Designing a minibinder against a plasmid stabilization protein

Our target is a plasmid stabilization protein from Planctomycetota, or possibly one domain of it.

Its sequence is: MYTVRLKPQAQKFIEGQSKKVRRQLIQRIEALQEYPRPPASKCLDAHKKIYRVRSGNYRILYQIKDKELLVIVAKAGDRKDIYNNLKALLQSLSKG

We start from this 89-residue minibinder: SMGEKAKKIAKRLVEETKTTDEAVAIMRKLSAEELEAVRKVLNEYLEKLDKEKAKEKSPKKYEKLDKLIEYLEDVNIIMTIIQFDKLNQ

The two are predicted to dock like this:
Amino acid sequence: MYTVRLKPQAQKFIEGQSKKVRRQLIQRIEALQEYPRPPASKCLDAHKKIYRVRSGNYRILYQIKDKELLVIVAKAGDRKDIYNNLKALLQSLSKG
Amino acid sequence: SMGEKAKKIAKRLVEETKTTDEAVAIMRKLSAEELEAVRKVLNEYLEKLDKEKAKEKSPKKYEKLDKLIEYLEDVNIIMTIIQFDKLNQ
Repeated sequence: MYTVRLKPQAQKFIEGQSKKVRRQLIQRIEALQEYPRPPASKCLDAHKKIYRVRSGNYRILYQIKDKELLVIVAKAGDRKDIYNNLKALLQSLSKG
Repeated sequence: SMGEKAKKIAKRLVEETKTTDEAVAIMRKLSAEELEAVRKVLNEYLEKLDKEKAKEKSPKKYEKLDKLIEYLEDVNIIMTIIQFDKLNQ
């Protein structure tokens, strides 16, 4: 239903993982196409529609654009690393 | 001082909020400079909690630490979003 697009830093992180972890993260991201607000998700900003969803020890940070039926995956990372360089990420999201 | 204010606010976020909405209500009242100071204190506390969790042998206490850490990590991200908005006003 929703189209999923990955920002470069999310794609680079996922591509850098082992085959098993890449598959795990991709499956979680693909599930957002049908259900972008699963029970495991948390709304971090209702106005910007920024969410995070967990996948094991990993977090996926994403933005939902309901009118465009679009999910933008902004960042994926280890739970400790997900908020590194977050300001640059937010600038990227504000530009589209 | 800014350092003492930041410690006081970080303590409020840890001890006096149970939902991210409550944390947002506190953080929206702060300037971008104040938020930066609070975020640094919160990050130091989170690092302490991670070390404490790594040593914890009680399953019940481990779960409590894990839930607190997850909550404060969400607060940390939200704080950064709020700070970003204030700097781009």

The site spans two kinds of structure. The target's strands supply K42, L44, D45, I50, R52, R54, R59 and L61, with K48 in a loop, while its helical part supplies R79, K80, I82, Y83, L86, K87, L90 and Q91. So we have hydrophobic side chains mingled with many positive charges. The binder meets them mainly with its fourth helix, helped by the second and third.

Every structure and every effect on binding here is a computed estimate, presumably a reasonable one, and none has been measured. Each trial makes substitutions in the running best and is compared with it.

We begin with D74R, in the binder's fourth helix, where the aspartate rests against the target's L44 and forms a salt bridge with R52. In the prediction, this binder falls far short of the running best. No reliable bound arrangement emerges, so we have no new contacts to read. The likely trouble is that a positive charge replaces a negative one right beside a target arginine.

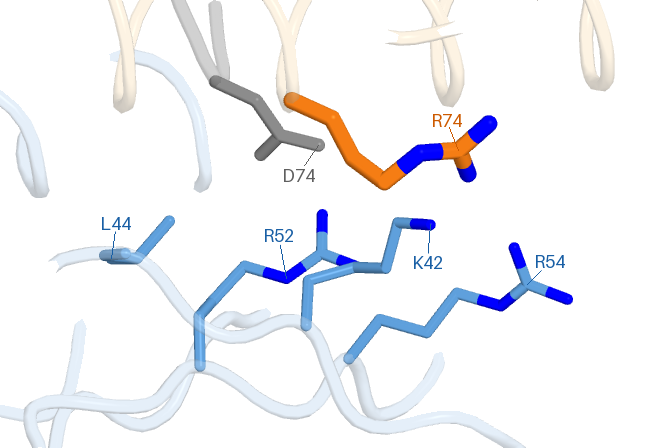
D74R beside the target's K42, L44, R52 and R54, with the old side chain gray, the new one orange and target residues blue. In every panel, a dashed line is a polar contact in that particular model; the text follows the consensus of the predictions, so the two can differ.

Further along that helix we try D85R. The aspartate pairs with the target's K48, but also sits near the like-charged D45. The predicted effect on binding is unfavorable. The arginine does form a salt bridge with D45, but the one with K48 goes, and the binder's I81 also loses touch with that lysine. Apparently K48 is the more valuable partner.

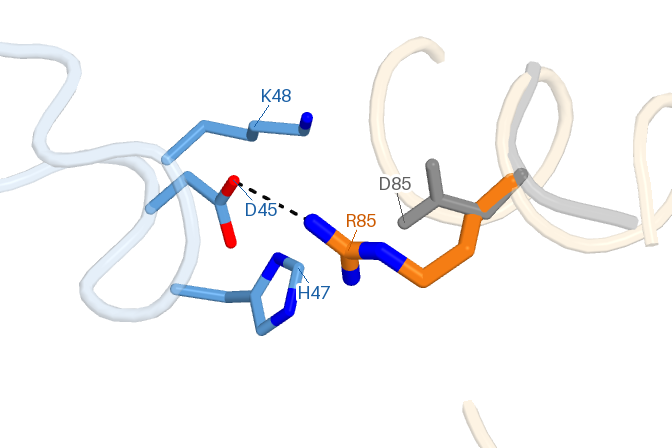
D85R with the target's D45, H47 and K48.

D85G removes that same side chain from between the target's D45 and K48. The substitution is predicted to destabilize the complex severely, and the binder finds no convincing placement. Glycine ends any repulsion from D45, but it cannot pair with K48, and its flexibility may weaken the helix too.

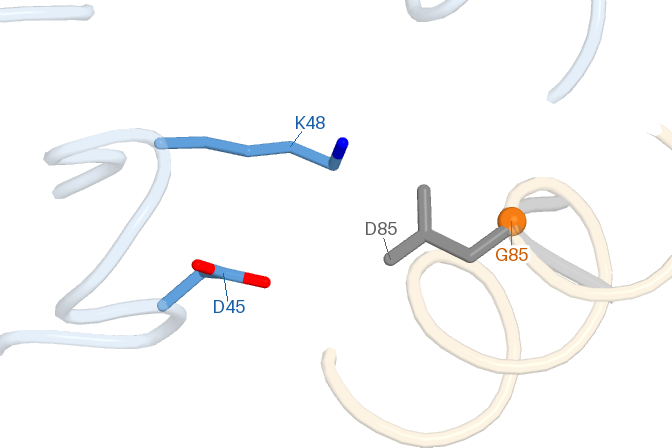
D85G laid onto the earlier design's pose, with the target's D45 and K48.

Next is E73N, also in the fourth helix, where the glutamate lies against the target's R79 and forms a salt bridge with it. The modelled binding is probably looser than that of the running best. Asparagine only grazes R79 and Y83, which suggests that this position needs the glutamate's charge, its reach or both.

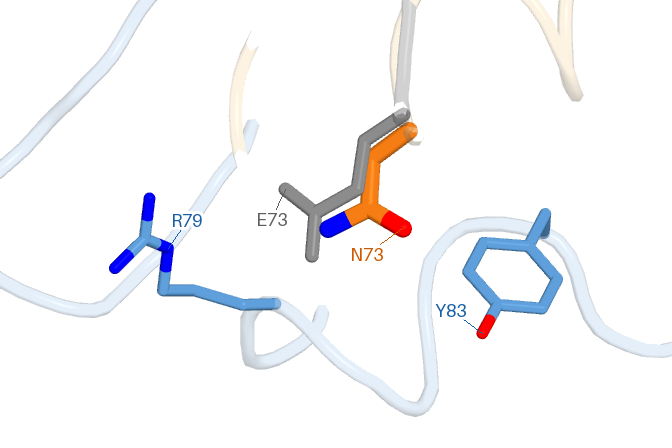
E73N with the target's R79 and Y83.

Now take E70M with T80I, both in the fourth helix. The binder's E70 forms salt bridges with the target's R52 and R54, while T80 touches L86. For this variant, predicted affinity rises, and it becomes the running best. M70 lies against R54, with a backbone hydrogen bond to it, and the binder's D74 picks up a salt bridge to that arginine. I80 contacts the target's Y83, L86 and K87. A larger nonpolar side chain plausibly fills that patch better, though we cannot divide the credit between the substitutions.

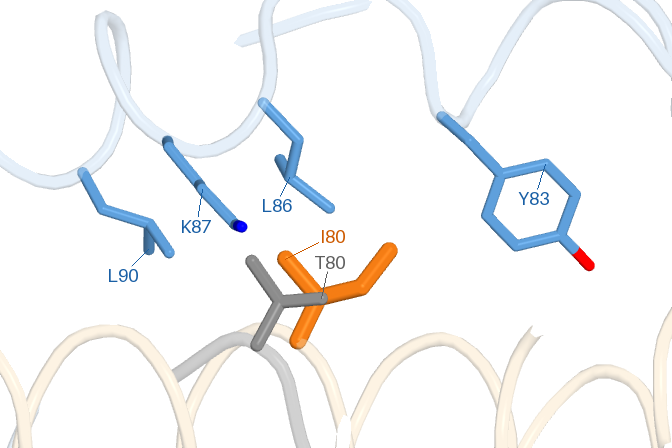
T80I with the target's Y83, L86, K87 and L90.

On that new background we try I80L with F84N. The isoleucine touches the target's Y83, L86 and K87, and the phenylalanine, a turn further on, spreads over K48, K87, L90 and Q91. As a result of the pair, much predicted affinity is lost. Of those partners, L80 keeps only L86 and N84 only Q91, and the binder's Q83 lets go of K87. Shrinking hydrophobic coverage is the likely cause, though either substitution could dominate.

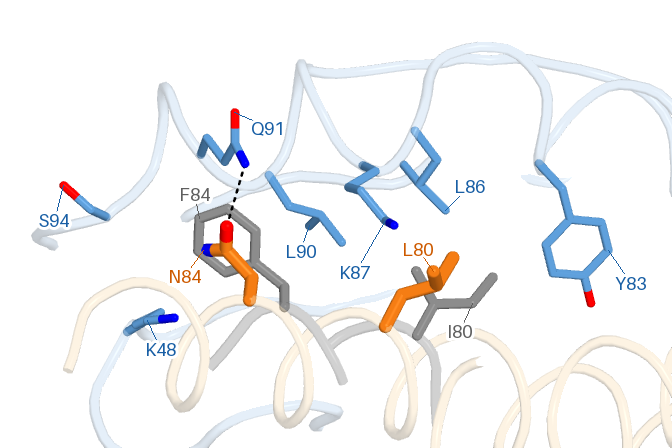
F84N and I80L with the target's K48, Y83, L86, K87, L90, Q91 and S94.

We move to the third helix for R39F. The arginine has no consistent target contact in the running best, although in the starting design it lay near the target's K87. The modelled binder outperforms the running best, so we carry F39 forward. The new ring settles against the target's Y83. It probably helps by burying aromatic surface, and perhaps also by removing a positive charge that faces a basic site.

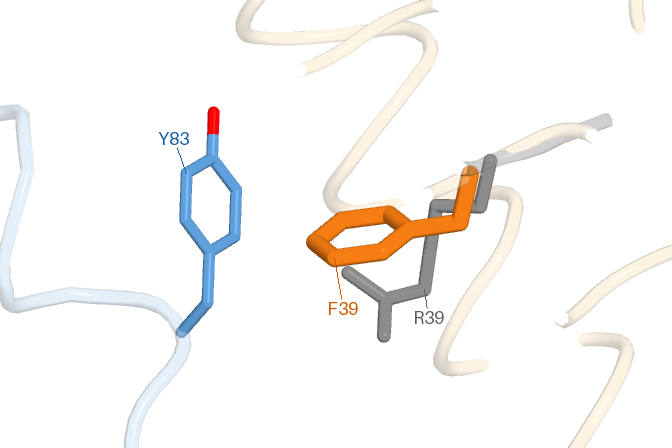
R39F with the target's Y83.

The next trial combines E36Q and E73Y. From the third helix, E36 forms a salt bridge with the target's K87, while E73 now pairs with R54, R59 and R79. The computed effect on binding is strongly unfavorable, with no dependable model of the complex. Both substitutions remove negative charge opposite positive residues, which is a plausible explanation, but their effects cannot be separated.

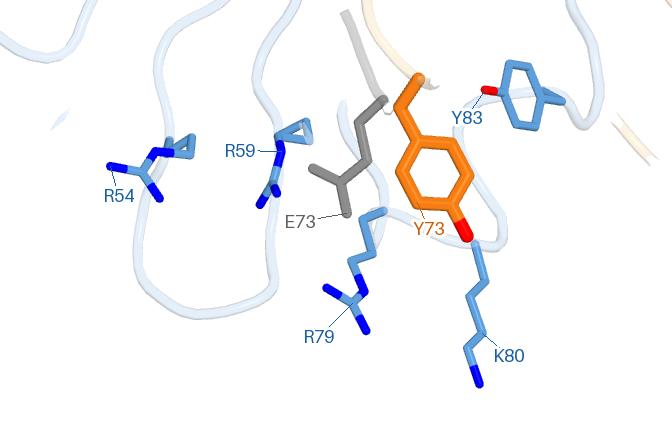
E73Y with the target's R54, R59, R79, K80 and Y83.

E73H changes only the glutamate facing the target's R54, R59 and R79. It is predicted to destabilize the complex greatly. Histidine touches R79 and Y83 and hydrogen bonds to the tyrosine, but the salt bridges disappear, and the binder's M70 and D74 lose their polar links to R54. As with asparagine, a largely neutral side chain seems a poor replacement for an acid among arginines.

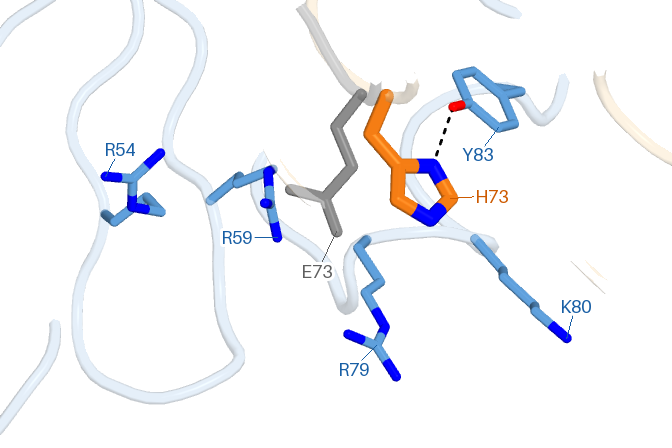
E73H with the target's R54, R59, R79, K80 and Y83.

Now consider D50Y with F84L. D50, in the third helix, forms a salt bridge with the target's R79, and F84 covers K48, K87, L90 and Q91. This variant is probably far looser than the running best, according to the prediction. Y50 rests against R79, but that arginine loses its salt bridges to both position 50 and the binder's E73. L84 no longer reaches K48. Lost charge pairing and the smaller side chain at 84 may both contribute.

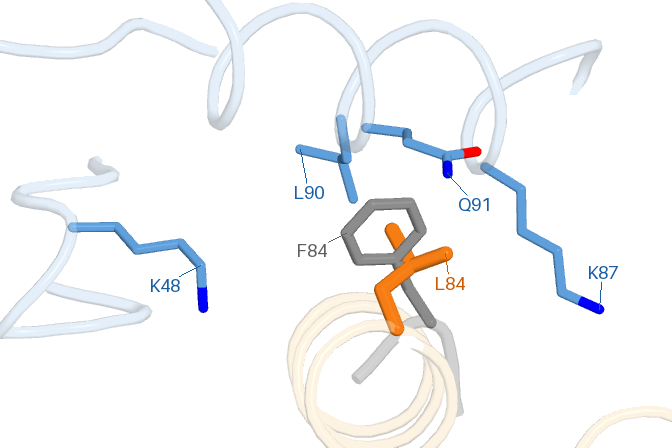
F84L with the target's K48, K87, L90 and Q91.

D66L and N76A both lie in the fourth helix. D66 makes no lasting contact with the target, and N76 touches its Y83. For this variant, computed affinity goes up, and both substitutions join the running best. L66 still has no regular partner, A76 still touches Y83, and the binder's L46 now meets the target's R79. Those contacts explain little. Leucine and alanine both favor helices more than the residues they replace, so a steadier helix is one possibility.

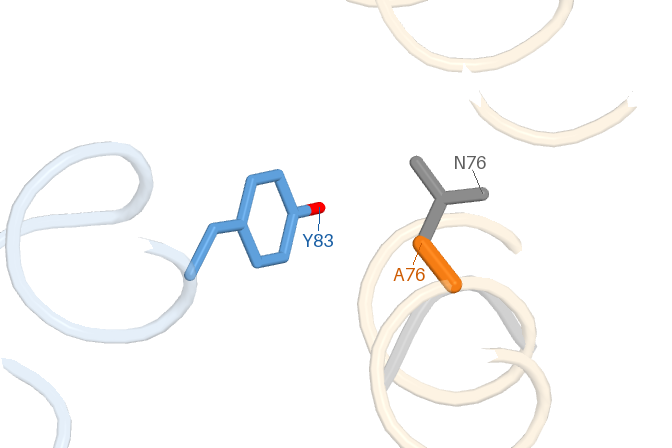
N76A with the target's Y83.

Near the end of that helix we try L87F, where the binder's leucine only brushes the target's K87. Predicted affinity is lost as a result. The phenylalanine makes no better contact, and the salt bridge between the binder's E36 and that lysine disappears. The extra bulk may disturb the pairing while offering nothing in return.

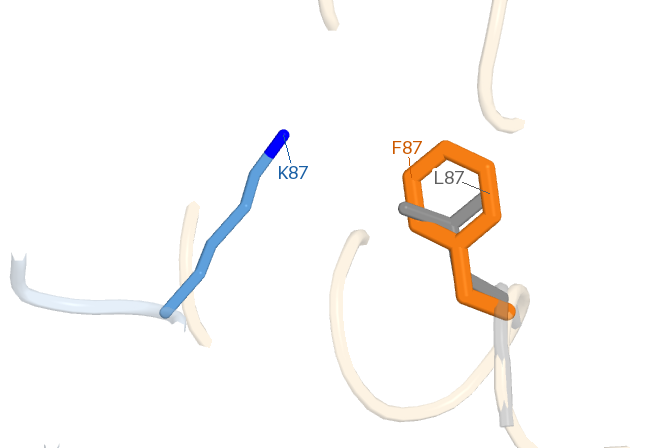
The binder's L87F with the target's K87.

Then comes T20D with F39Y. T20, in the second helix, touches the target's K42 and hydrogen bonds to it, while F39 lies against Y83. In the model, this binder underperforms the running best by a wide margin. D20 and the binder's D74 both form salt bridges with K42, and Y39 stays on Y83. However, the binder's I77 loses the target's I82, and I80 loses K87. The added charge pairs may not repay the poorer packing, though the contacts hardly account for so large a drop.

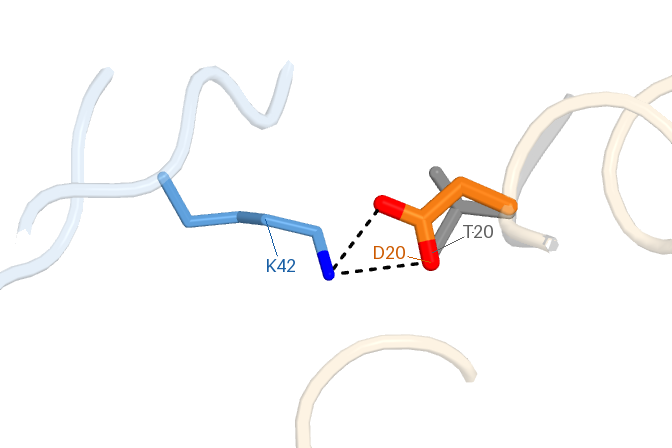
T20D with the target's K42.

I80M returns us to the isoleucine that contacts the target's Y83, L86 and K87. Its predicted effect on binding is adverse. Methionine reaches the same residues, but the neighbors rearrange. Despite some new polar contacts, the binder's E36 loses K87, E73 loses its salt bridge to R54, and I77 leaves Y83. Compact, branched isoleucine may hold this region in place better than a long, flexible chain.

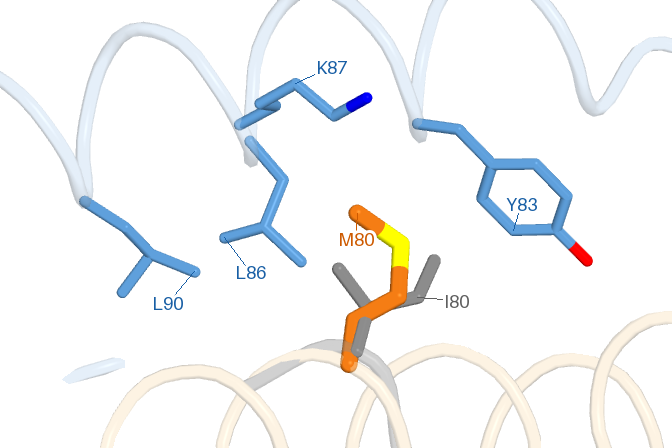
I80M with the target's Y83, L86, K87 and L90.

E36D with D50E preserves the charges of the third helix while changing their reach. E36 pairs with the target's K87, and D50 with R79. The pair is expected to destabilize the complex. The shorter D36 scarcely reaches K87, while the longer E50 keeps its salt bridge, although the binder's L46 loses contact with R79. Length therefore seems to matter along with charge, at one position or both.

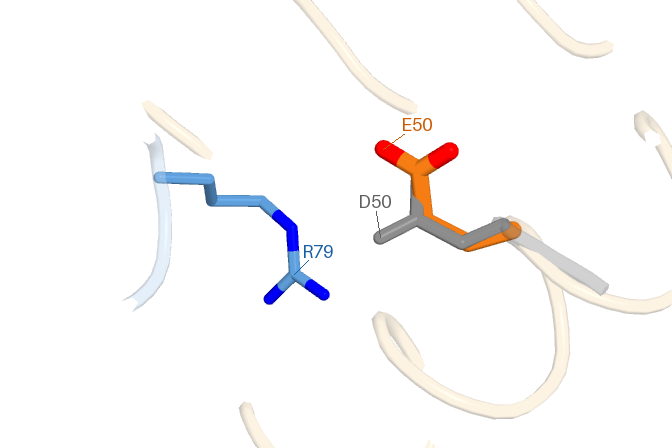
D50E with the target's R79.

Now we combine F39Y with D85W. F39 sits against the target's Y83, and D85 pairs with K48, close to D45. The predicted binding is probably much looser than that of the running best. Y39 adds a hydrogen bond to the backbone of R79, and W85 contacts the target's D45, K48 and S94, hydrogen bonding to D45. But the whole binder shifts, pulling T20 off K42 and E36 off K87. The new local contacts seem to come at the expense of the overall fit, and position 85 again loses its salt bridge to K48.

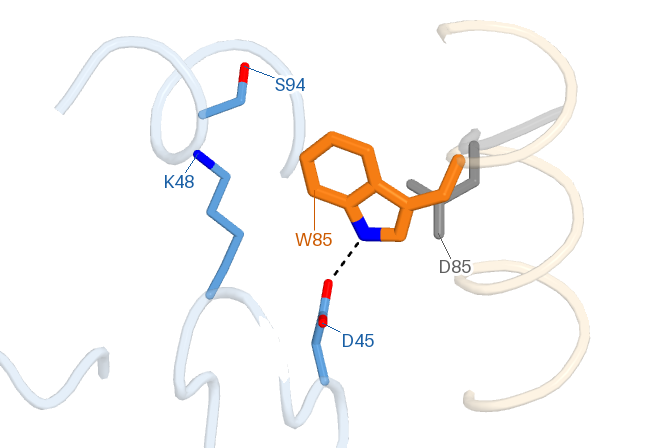
D85W with the target's D45, K48 and S94.

M70A with I78H changes the side of the fourth helix facing the strands. M70 lies against the target's R54, with a backbone hydrogen bond, and I78 touches L44. For this variant, predicted affinity falls. A70 hardly contacts R54 or R59, while H78 stays on L44 and hydrogen bonds to its backbone. The binder's D74 loses L44, and the salt bridges from E73 to R54 and from E36 to K87 break. Weaker support around R54 and a polar ring beside a leucine are both plausible causes.

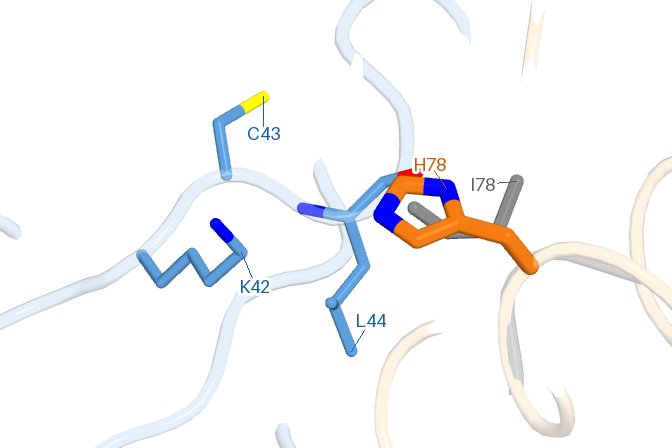
I78H with the target's K42, C43 and L44.

The best design overall is thus the one reached with D66L and N76A, which also carries R39F, E70M and T80I. It is predicted to bind far better than the starting design, and its interface is modelled with confidence.

Its sequence is: SMGEKAKKIAKRLVEETKTTDEAVAIMRKLSAEELEAVFKVLNEYLEKLDKEKAKEKSPKKYEKLLKLIMYLEDVAIIMIIIQFDKLNQ

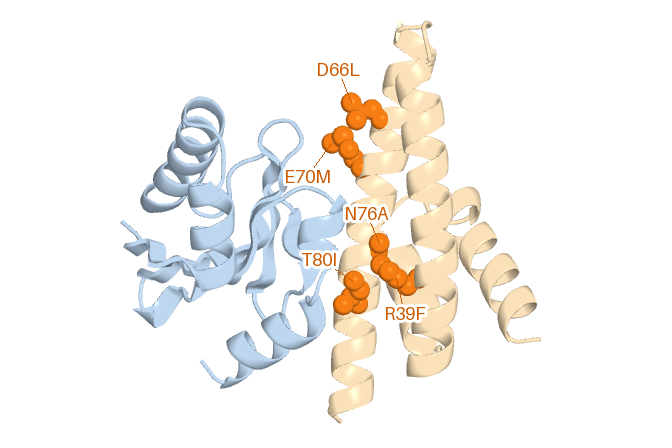
The final complex, with the target pale blue, the binder pale orange and the side chains that differ from the start shown as orange spheres.

So what does this target want? The predictions favor a hydrophobic face on the binder's fourth helix, with I77, I78, I80, I81 and F84 covering the target from L44 and I50 across to Y83, L86 and L90. Isoleucine fares better than methionine at 80, and an aromatic F39 against Y83 is a gain on its own. The case for the large ring at 84, M70 against R54, and helix-friendly residues at 66 and 76 rests on paired substitutions.

Around that face, the predictions favor acids that can reach the target's positive charges. The clearest are the binder's E73, facing R54, R59 and R79; D74, facing R52 and R54; and D85, facing K48. E36 pairs with K87 and D50 with R79, while a neutral T20 serves at K42. The models argue against neutralizing or reversing those key acids, adding bulk at binder position 87, and accepting a new hydrogen bond or salt bridge at the cost of the surrounding fit.